The site on this bacterial SUI1 domain-containing protein poses a largely polar problem. It offers strands whose backbones can take hydrogen-bond partners, loops rich in glycine and serine, and many lysines interspersed with glutamates. A binder has to repay these groups for the water it displaces, with few hydrophobic side chains to lean on.

Target sequence: MSSKRNQSKSIAYQEFGDRSNPEALERSVPDLPPQQQNIRIQATRSGRKGKTVTVMTGFQHSPETLNKLLKQLKSQCGSGGTVKEDTLEIQGDHRQKLLTVLGDLGYKVKISGG

Starting minibinder, 77 residues: QPDYLKLRVRPKGSSGPWSTLYLTDDIEGEDARAVNRAIRRAKKGKATEEDLKAIAEYIFYMYPEYDDDMEMYIVNQ

Predicted complex (target, then binder):
Amino acid sequence: MSSKRNQSKSIAYQEFGDRSNPEALERSVPDLPPQQQNIRIQATRSGRKGKTVTVMTGFQHSPETLNKLLKQLKSQCGSGGTVKEDTLEIQGDHRQKLLTVLGDLGYKVKISGG
Amino acid sequence: QPDYLKLRVRPKGSSGPWSTLYLTDDIEGEDARAVNRAIRRAKKGKATEEDLKAIAEYIFYMYPEYDDDMEMYIVNQ
């Protein structure tokens, strides 16, 4: 439990300059067809100032496919975003837009809490 | 070459697993210019200490689970 706000942050910066095989450590996640993936979309107040972020979960894709998909979705939303593990995040509330776009791509999509 | 900066992060002092983040230099909002520049420089292996701090502050701001302490490592690609 932090006893100091923002002053207790401890950040270690280390580049992995090692060419040791990240692929040997990397879990292969097969790409399933979109029709076999159930995607949940929710807007959440992520971050300390309550910024809205649209979070998409349930993907079954490799990291490469996730990053390519996110690039397309960010373009459709006009907003930045991040891949975190198997989750896609886009700044702002884009639930309806992403429901349409992912549905058009063939995913089974649902807005959580709706 | 990927178009993203690959990071591994976890709370400092945790022995738990790392989370992998993939950032691009298209962040929106106030002061996003500094973070986007930091991401671009980090992708080229040219991040200064201030660049790394800007990236870490963004991650800390976005992900409250790192509220105590955070370890962050750039993954070379």

All structures and changes in binding here are computed predictions, not measurements. Each round makes two replacements in the running best binder, so its outcome belongs to the pair.

## Round 1

Tyr61→Glu/Tyr73→Arg is predicted to make the binder superior to the starting design. Tyr61 rests against target Lys49 and Lys51, whereas Glu61 forms a salt bridge with Lys49 and a backbone hydrogen bond with target Arg48. An acid plausibly suits this basic loop. Position 73 trades target Gln14 for Tyr13 and Glu15. Both replacements carry forward.

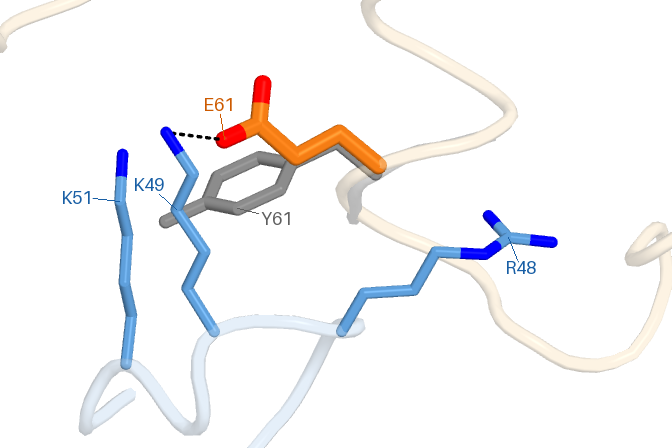
Tyr61→Glu, old side chain gray and new orange, with target Arg48, Lys49 and Lys51 in blue. Here and below, any dashes link polar atoms that lie close in one sampled model; the text follows the consensus of the predictions, so the two can differ.

## Round 2

Under Ala47→Asn/Glu65→Asp, predicted affinity moves sharply downward. Glu65 pairs with target Lys84, but Asp65, one methylene shorter, holds no lasting contact and probably cannot reach. Position 47 loses a marginal contact with target Gln14, and the binder shifts on the target. Neither replacement is kept.

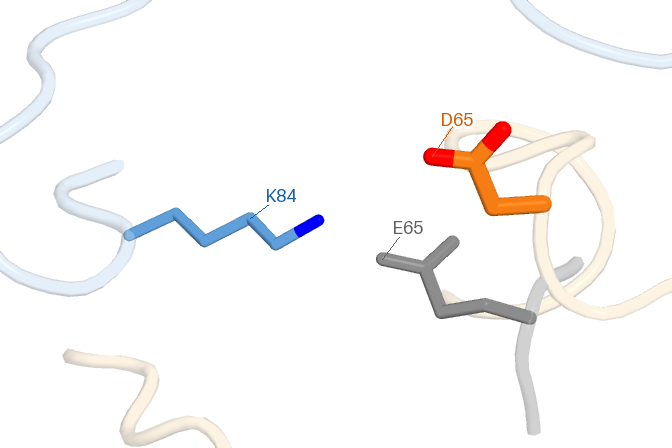
Glu65→Asp with target Lys84.

## Round 3

With the running best as the baseline, Arg8→Gln/Glu57→Tyr lowers computed affinity. Neutral Gln8 gives up the arginine's salt bridge to target Glu26. Tyr57 finds target Arg5 and Ile11 where Glu57 had no steady partner, but binder Glu61 and Met62 lose hydrogen bonds to target Arg48 and Ser46. The new packing apparently cannot compensate, and the pair is dropped.

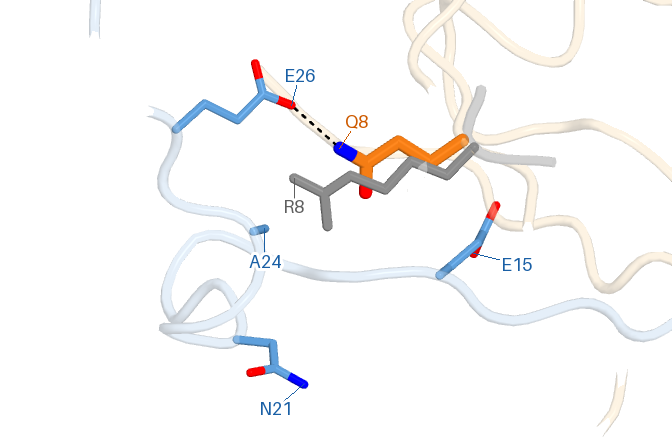
Arg8→Gln with target Ala24 and Glu26.

## Round 4

Glu28→Tyr/Asp67→Glu vs. the running best: predicted weaker. Tyr28 stays against target Ser79 but exchanges a hydrogen bond to target Gly80 for one to Gln91. Asp67 has a salt bridge and a hydrogen bond with target Arg48, which Glu67 only grazes, suggesting that geometry matters as well as charge. The running best stands.

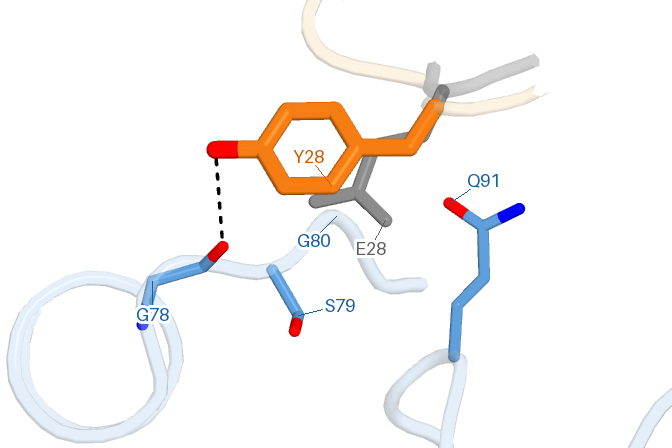
Glu28→Tyr with target Ser79, Gly80 and Gln91.

## Round 5

With Thr20→Arg/Phe60→Tyr, the complex is expected to be about as stable as before. Arg20 keeps the backbone bonds to target Glu85 and adds a salt bridge. Tyr60 loses the phenylalanine's packing against target Lys9 and most of its contact with target Arg48. Gain and loss may cancel, and neither replacement is adopted.

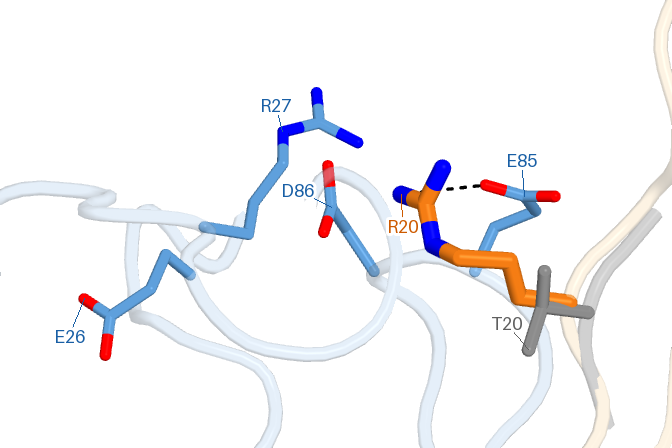
Thr20→Arg with target Glu26, Glu85 and Asp86.

## Round 6

Thr20→Asp/Glu57→Asn leaves a much weaker binder in the prediction. Asp20 retains the backbone bonds but puts a negative charge beside target Glu85, a likely repulsion that threonine and arginine avoid. Position 57 has no lasting contact before or after. The binder moves, losing hydrogen bonds to target Ser46 and Arg48. The pair is discarded.

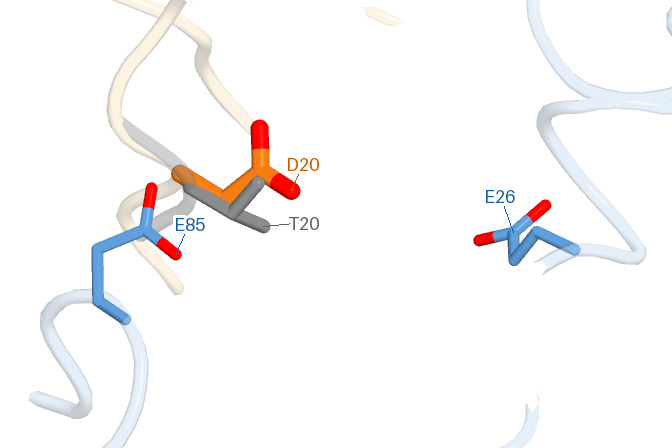
Thr20→Asp with target Glu26 and Glu85.

## Round 7

In modelled binding, Tyr4→Ser/Met70→His is far inferior to the running best. Small Ser4 scarcely reaches target Asn67, where the tyrosine ring lay, and His70 loses the hydrogen bond from the Met70 backbone to target Ser10. Loosening two separate anchors may explain why the binder repositions. Neither is retained.

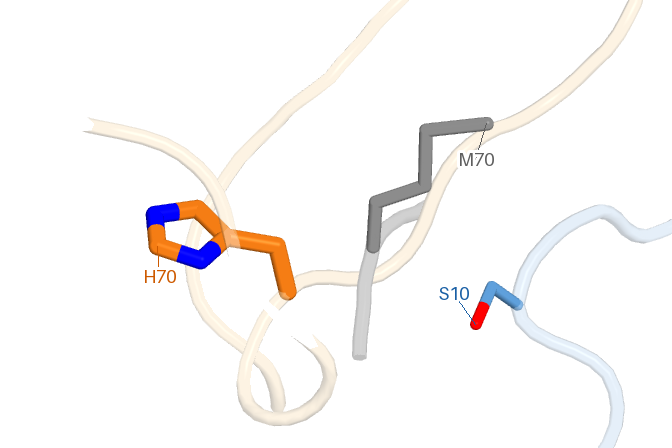
Met70→His with target Ser10.

## Round 8

Under Tyr22→Ile/Ile74→Asn, computed affinity falls steeply. Ile22 preserves the contacts with target Pro63, Asn67 and Val83, and Asn74 turns a glancing contact into hydrogen bonds with target Tyr13, Gln14 and Phe16. These local contacts do not explain the fall, although the binder shifts and its Lys6 loses a salt bridge to target Glu26. The pair is set aside.

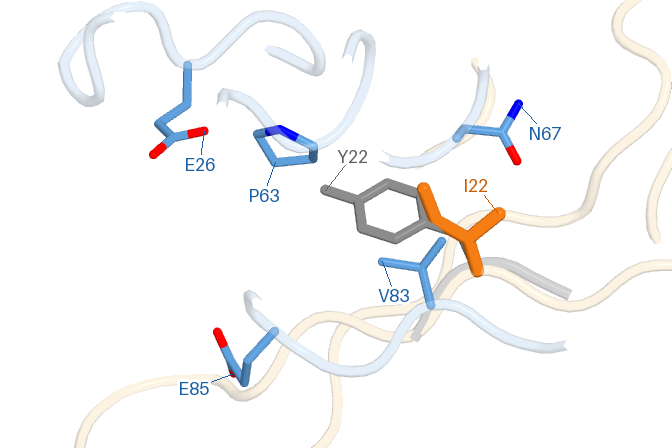
Tyr22→Ile with target Pro63, Asn67 and Val83.

## Round 9

Relative to the running best, Glu61→Lys/Asp68→Asn greatly lowers predicted affinity. Lys61 loses the salt bridge to target Lys49 and the backbone bond to target Arg48, probably because that basic loop repels it. Position 68 remains marginal near target Lys9 and Ser10. The binder shifts, also giving up bonds to target Lys71 and Lys74. Both acids stay.

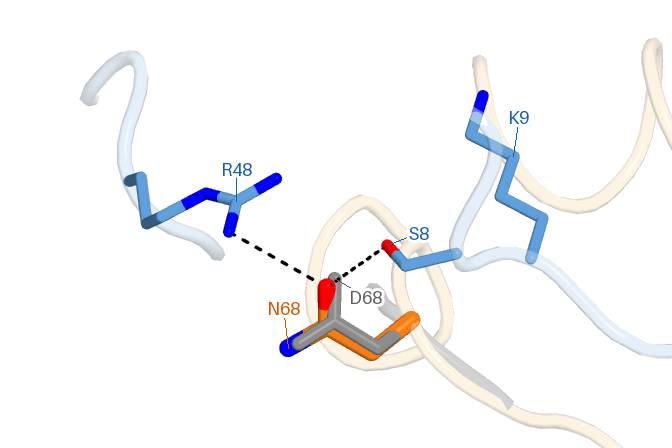
Asp68→Asn with target Ser8, Lys9 and Arg48, the old binder laid onto the new pose.

## Round 10

Leu23→Tyr/Ile74→Lys vs. the running best: predicted far weaker. Leu23 sits against target Thr82, and Ile74 brushes target Gln14 and Glu15. The variant cannot be placed reliably on the target, so its contacts are unknown, and crowding by the larger Tyr23 is only a guess. It is not carried forward.

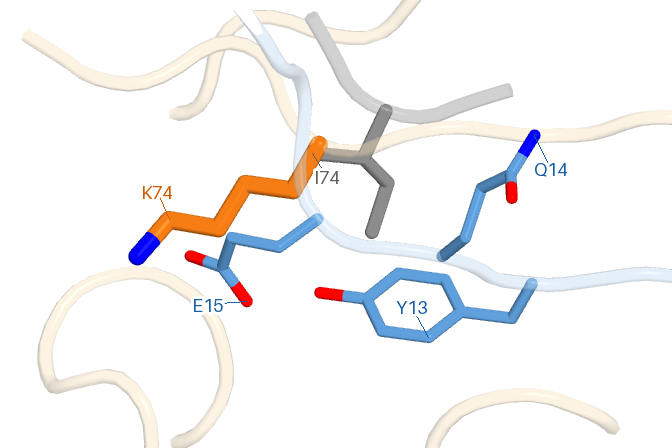
Ile74→Lys with target Tyr13, Gln14 and Glu15.

## Round 11

If the binder acquires Lys53→Glu/Met70→Leu, the complex is expected to be more stable. Met70 hydrogen-bonds to target Ser10, while Leu70 pairs backbone to backbone with both Ser10 and Ala12. Leucine may help the binder's third strand lie along the target strand. Helical position 53 goes from no steady contact to grazing target Ile11, and binder Glu57 now lies against target Lys9. This becomes the running best.

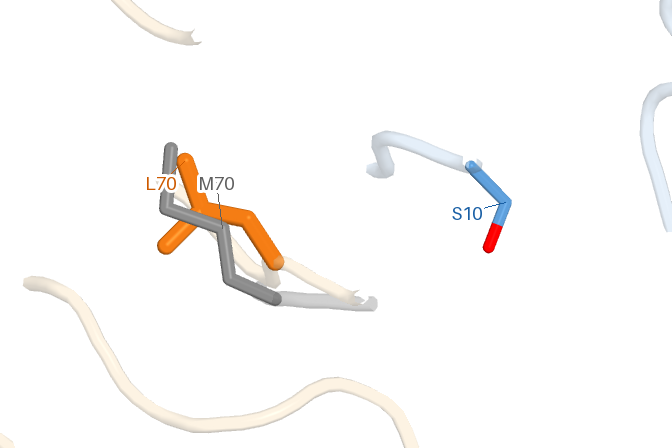
Met70→Leu with target Ser10.

## Round 12

Thr20→Ser/Glu57→Trp is predicted to leave a weaker binder. Ser20 keeps threonine's backbone bonds to target Glu85. Trp57 exchanges a salt bridge with target Lys9 for packing against target Gln7, and binder Asp68 and Leu70 lose their backbone pairing with target Ser10. The charge pair may help hold this target segment in place. Both replacements are dropped.

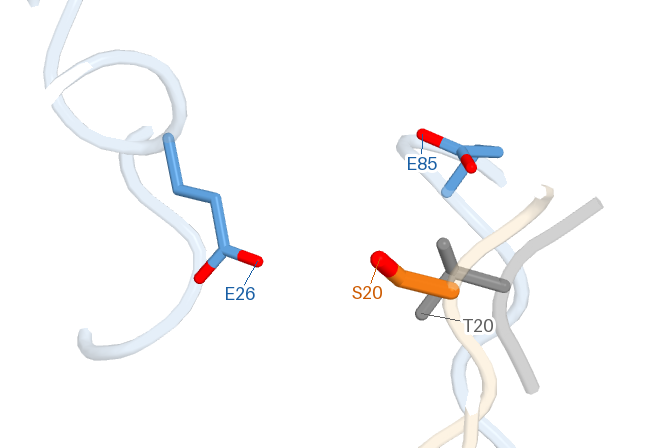
Thr20→Ser with target Glu26 and Glu85.

## Round 13

For predicted binding, Ile27→Gln/Tyr63→His makes the design inferior to the running best. Unlike isoleucine, Gln27 hydrogen-bonds to the backbone of target Gly81. The smaller His63 still meets target Lys84 and bonds to target Glu89, but no longer packs against the latter. Salt bridges to target Lys71 and Glu26 also go, perhaps outweighing the gains. The running best is unchanged.

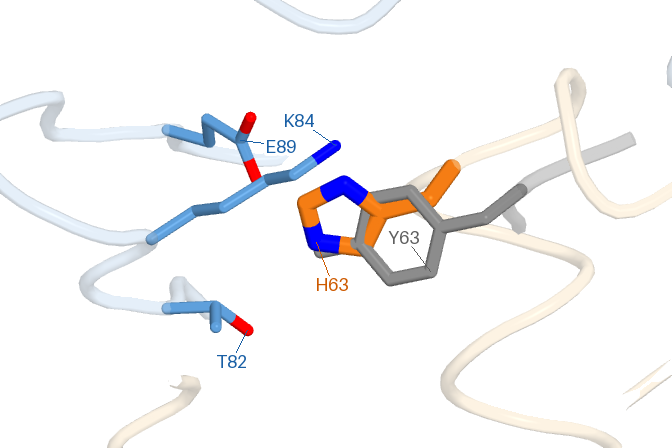
Tyr63→His with target Thr82, Lys84 and Glu89.

## Round 14

Under Leu21→Val/Ile74→Val, modelled affinity moves downward. Val21 touches target Lys84 as leucine does. In the current running best, Ile74 pairs its backbone with target Gln14 and Phe16, whereas Val74 only skims them. Even conservative trimming appears able to loosen the strand pairing. Neither valine is kept.

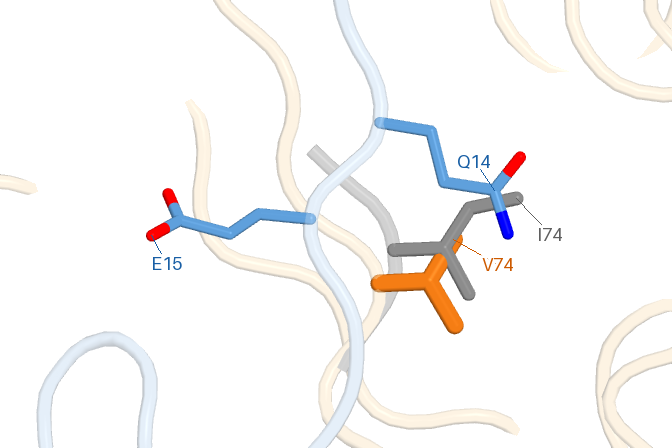
Ile74→Val with target Gln14 and Glu15.

## Round 15

Against the running best, Tyr22→Pro/Leu52→Lys lowers predicted affinity by a large margin. Tyr22 pairs its backbone with target Val83, and Leu52 rests on target Tyr13. The variant has no trustworthy placement, so the reasons are inferred: proline lacks the amide hydrogen used in strand pairing, and lysine puts charge into a hydrophobic contact. The pair is discarded.

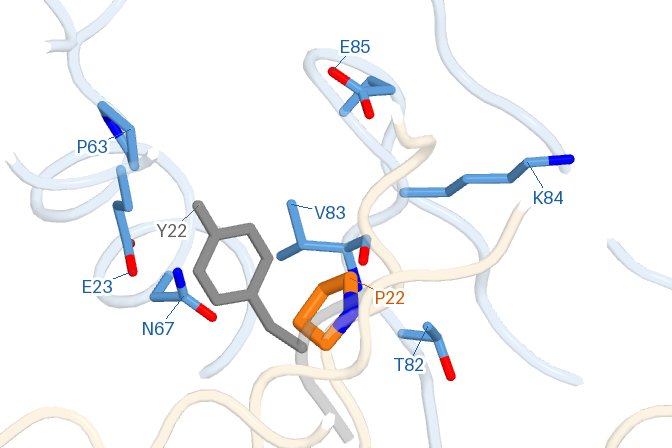
Tyr22→Pro with target Asn67 and Val83, the variant laid onto the earlier design's pose.

## Round 16

Glu53→Asp/Glu71→Lys vs. the running best: computed to be weaker. The glutamates only brush target Ile11 and Ala12, and their replacements hold no steady contact. Further along, binder Arg73 and Ile74 lose contacts with target Phe16. The effect may be indirect, since the replaced residues' own contacts explain little. Both glutamates remain.

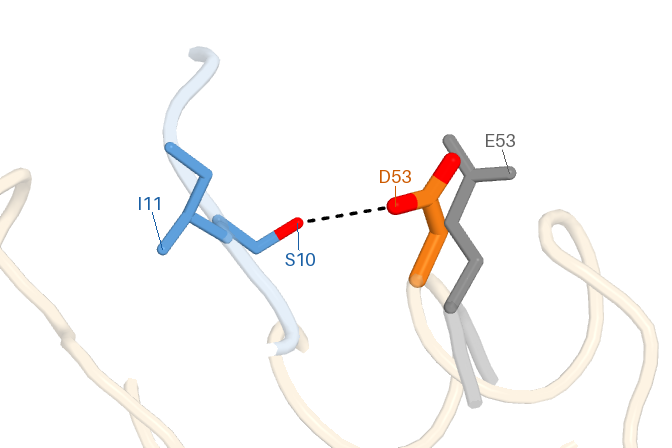
Glu53→Asp with target Ser10 and Ile11.

## Round 17

With Asp69→Arg/Ile74→Ala, the complex is expected to be less stable. Arg69 makes fuller contact with target Ser10 than aspartate does, and Ala74 keeps the backbone bonds to target Gln14 and Phe16 while touching Tyr13. Apart from lost packing between binder Glu57 and target Lys9, the contacts offer no explanation. The pair is not adopted.

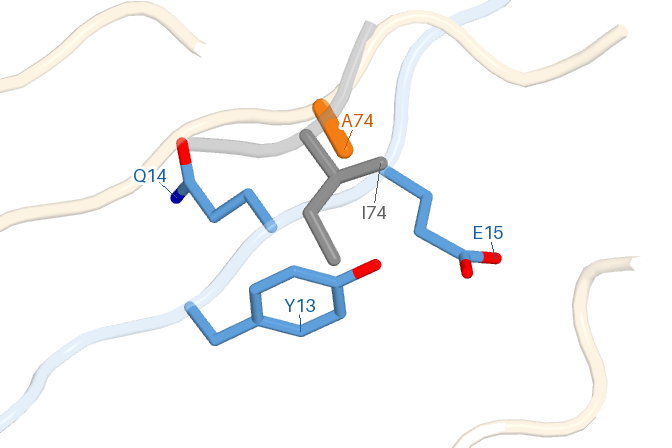
Ile74→Ala with target Tyr13, Gln14 and Glu15.

## Round 18

Glu57→Asp/Met62→Tyr leaves a binder modelled as weaker. The shorter Asp57 loses the salt bridge to target Lys9, probably for lack of reach. Tyr62 keeps the bond to target Ser46 and meets target Lys51, but lacks methionine's backbone bond to target Gly47. Binder Ile74 also unpairs from target Gln14 and Phe16. Neither replacement is retained.

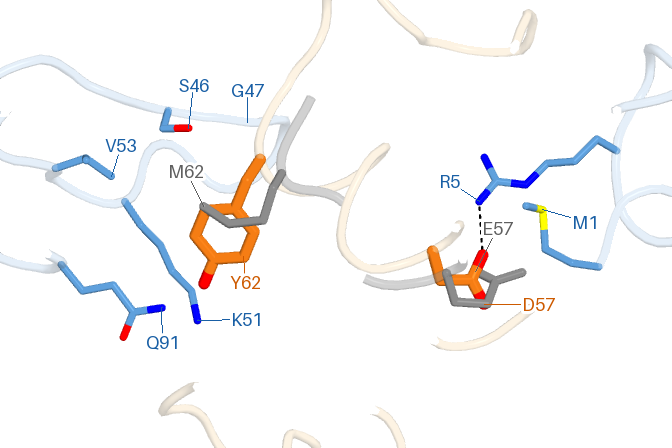
Met62→Tyr and Glu57→Asp with target Arg5, Ser46, Gly47 and Lys51.

## Round 19

Thr24→Val/Glu28→Lys is predicted to make binding inferior to that of the running best. Valine resembles threonine in shape but has no hydroxyl, and the hydrogen bond to target Lys74 disappears. Lys28 trades the bond to target Gly80 for contacts with Ser79 and Gln91. Binder Glu61 also loses its bonds to target Arg48 and Lys49. Added positive charge may suit this basic surface poorly, and the pair is dropped.

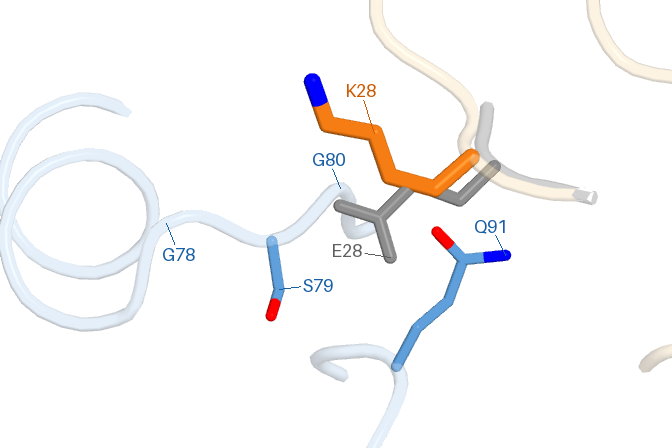
Glu28→Lys with target Ser79, Gly80 and Gln91.

## What the predictions favor

The overall best design comes from round 11 and carries Lys53→Glu/Tyr61→Glu/Met70→Leu/Tyr73→Arg. It is predicted to bind far better than the start, and its interface is modelled with confidence.

Final sequence: QPDYLKLRVRPKGSSGPWSTLYLTDDIEGEDARAVNRAIRRAKKGKATEEDLEAIAEYIFEMYPEYDDDLEMRIVNQ

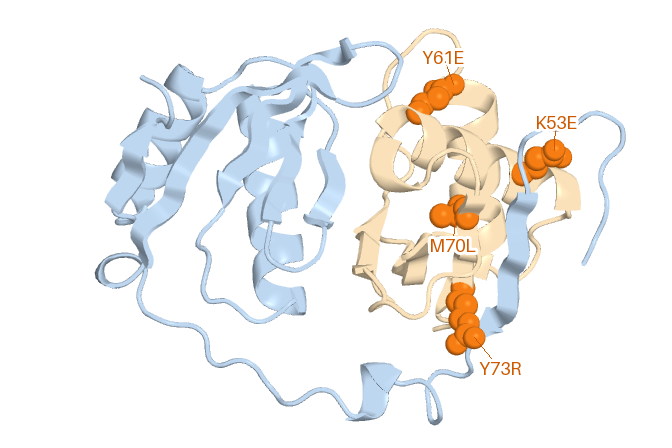
The final complex, with the target pale blue, the binder pale orange and side chains that differ from the start as orange spheres.

The predictions favor backbone pairing along two target strands. Binder Thr20 and Tyr22 pair with target Glu85 and Val83, while binder Asp68, Leu70, Met72 and Ile74 follow the target from Ser10 to Phe16. Leucine at 70 and isoleucine at 74 go with the best result, as does Arg73 lying against target Gln14 and Phe16. Nonpolar and aromatic binder side chains support the pairing: Leu21, Leu23 and Tyr63 around target Thr82, Lys84 and Glu89, and Leu52, Ala56 and Phe60 over target Ile11 and Tyr13.

Around these strands, the predictions favor complementary charges with enough reach. Binder glutamates at 57, 61 and 65 meet target Lys9, Lys49 and Lys84, and aspartates at 3 and 26 meet target Lys71 and Lys74. Binder Arg8 answers target Glu26, and Thr24 offers a hydroxyl to target Lys74.

Because the replacements come in pairs, each single preference is an inference. With that limit, the predictions argue against shortening binder Glu57 or Glu65, placing lysine at 28 or 61, setting an acid beside target Glu85, shrinking the tyrosines at 4, 22 and 63, or putting proline in a pairing strand.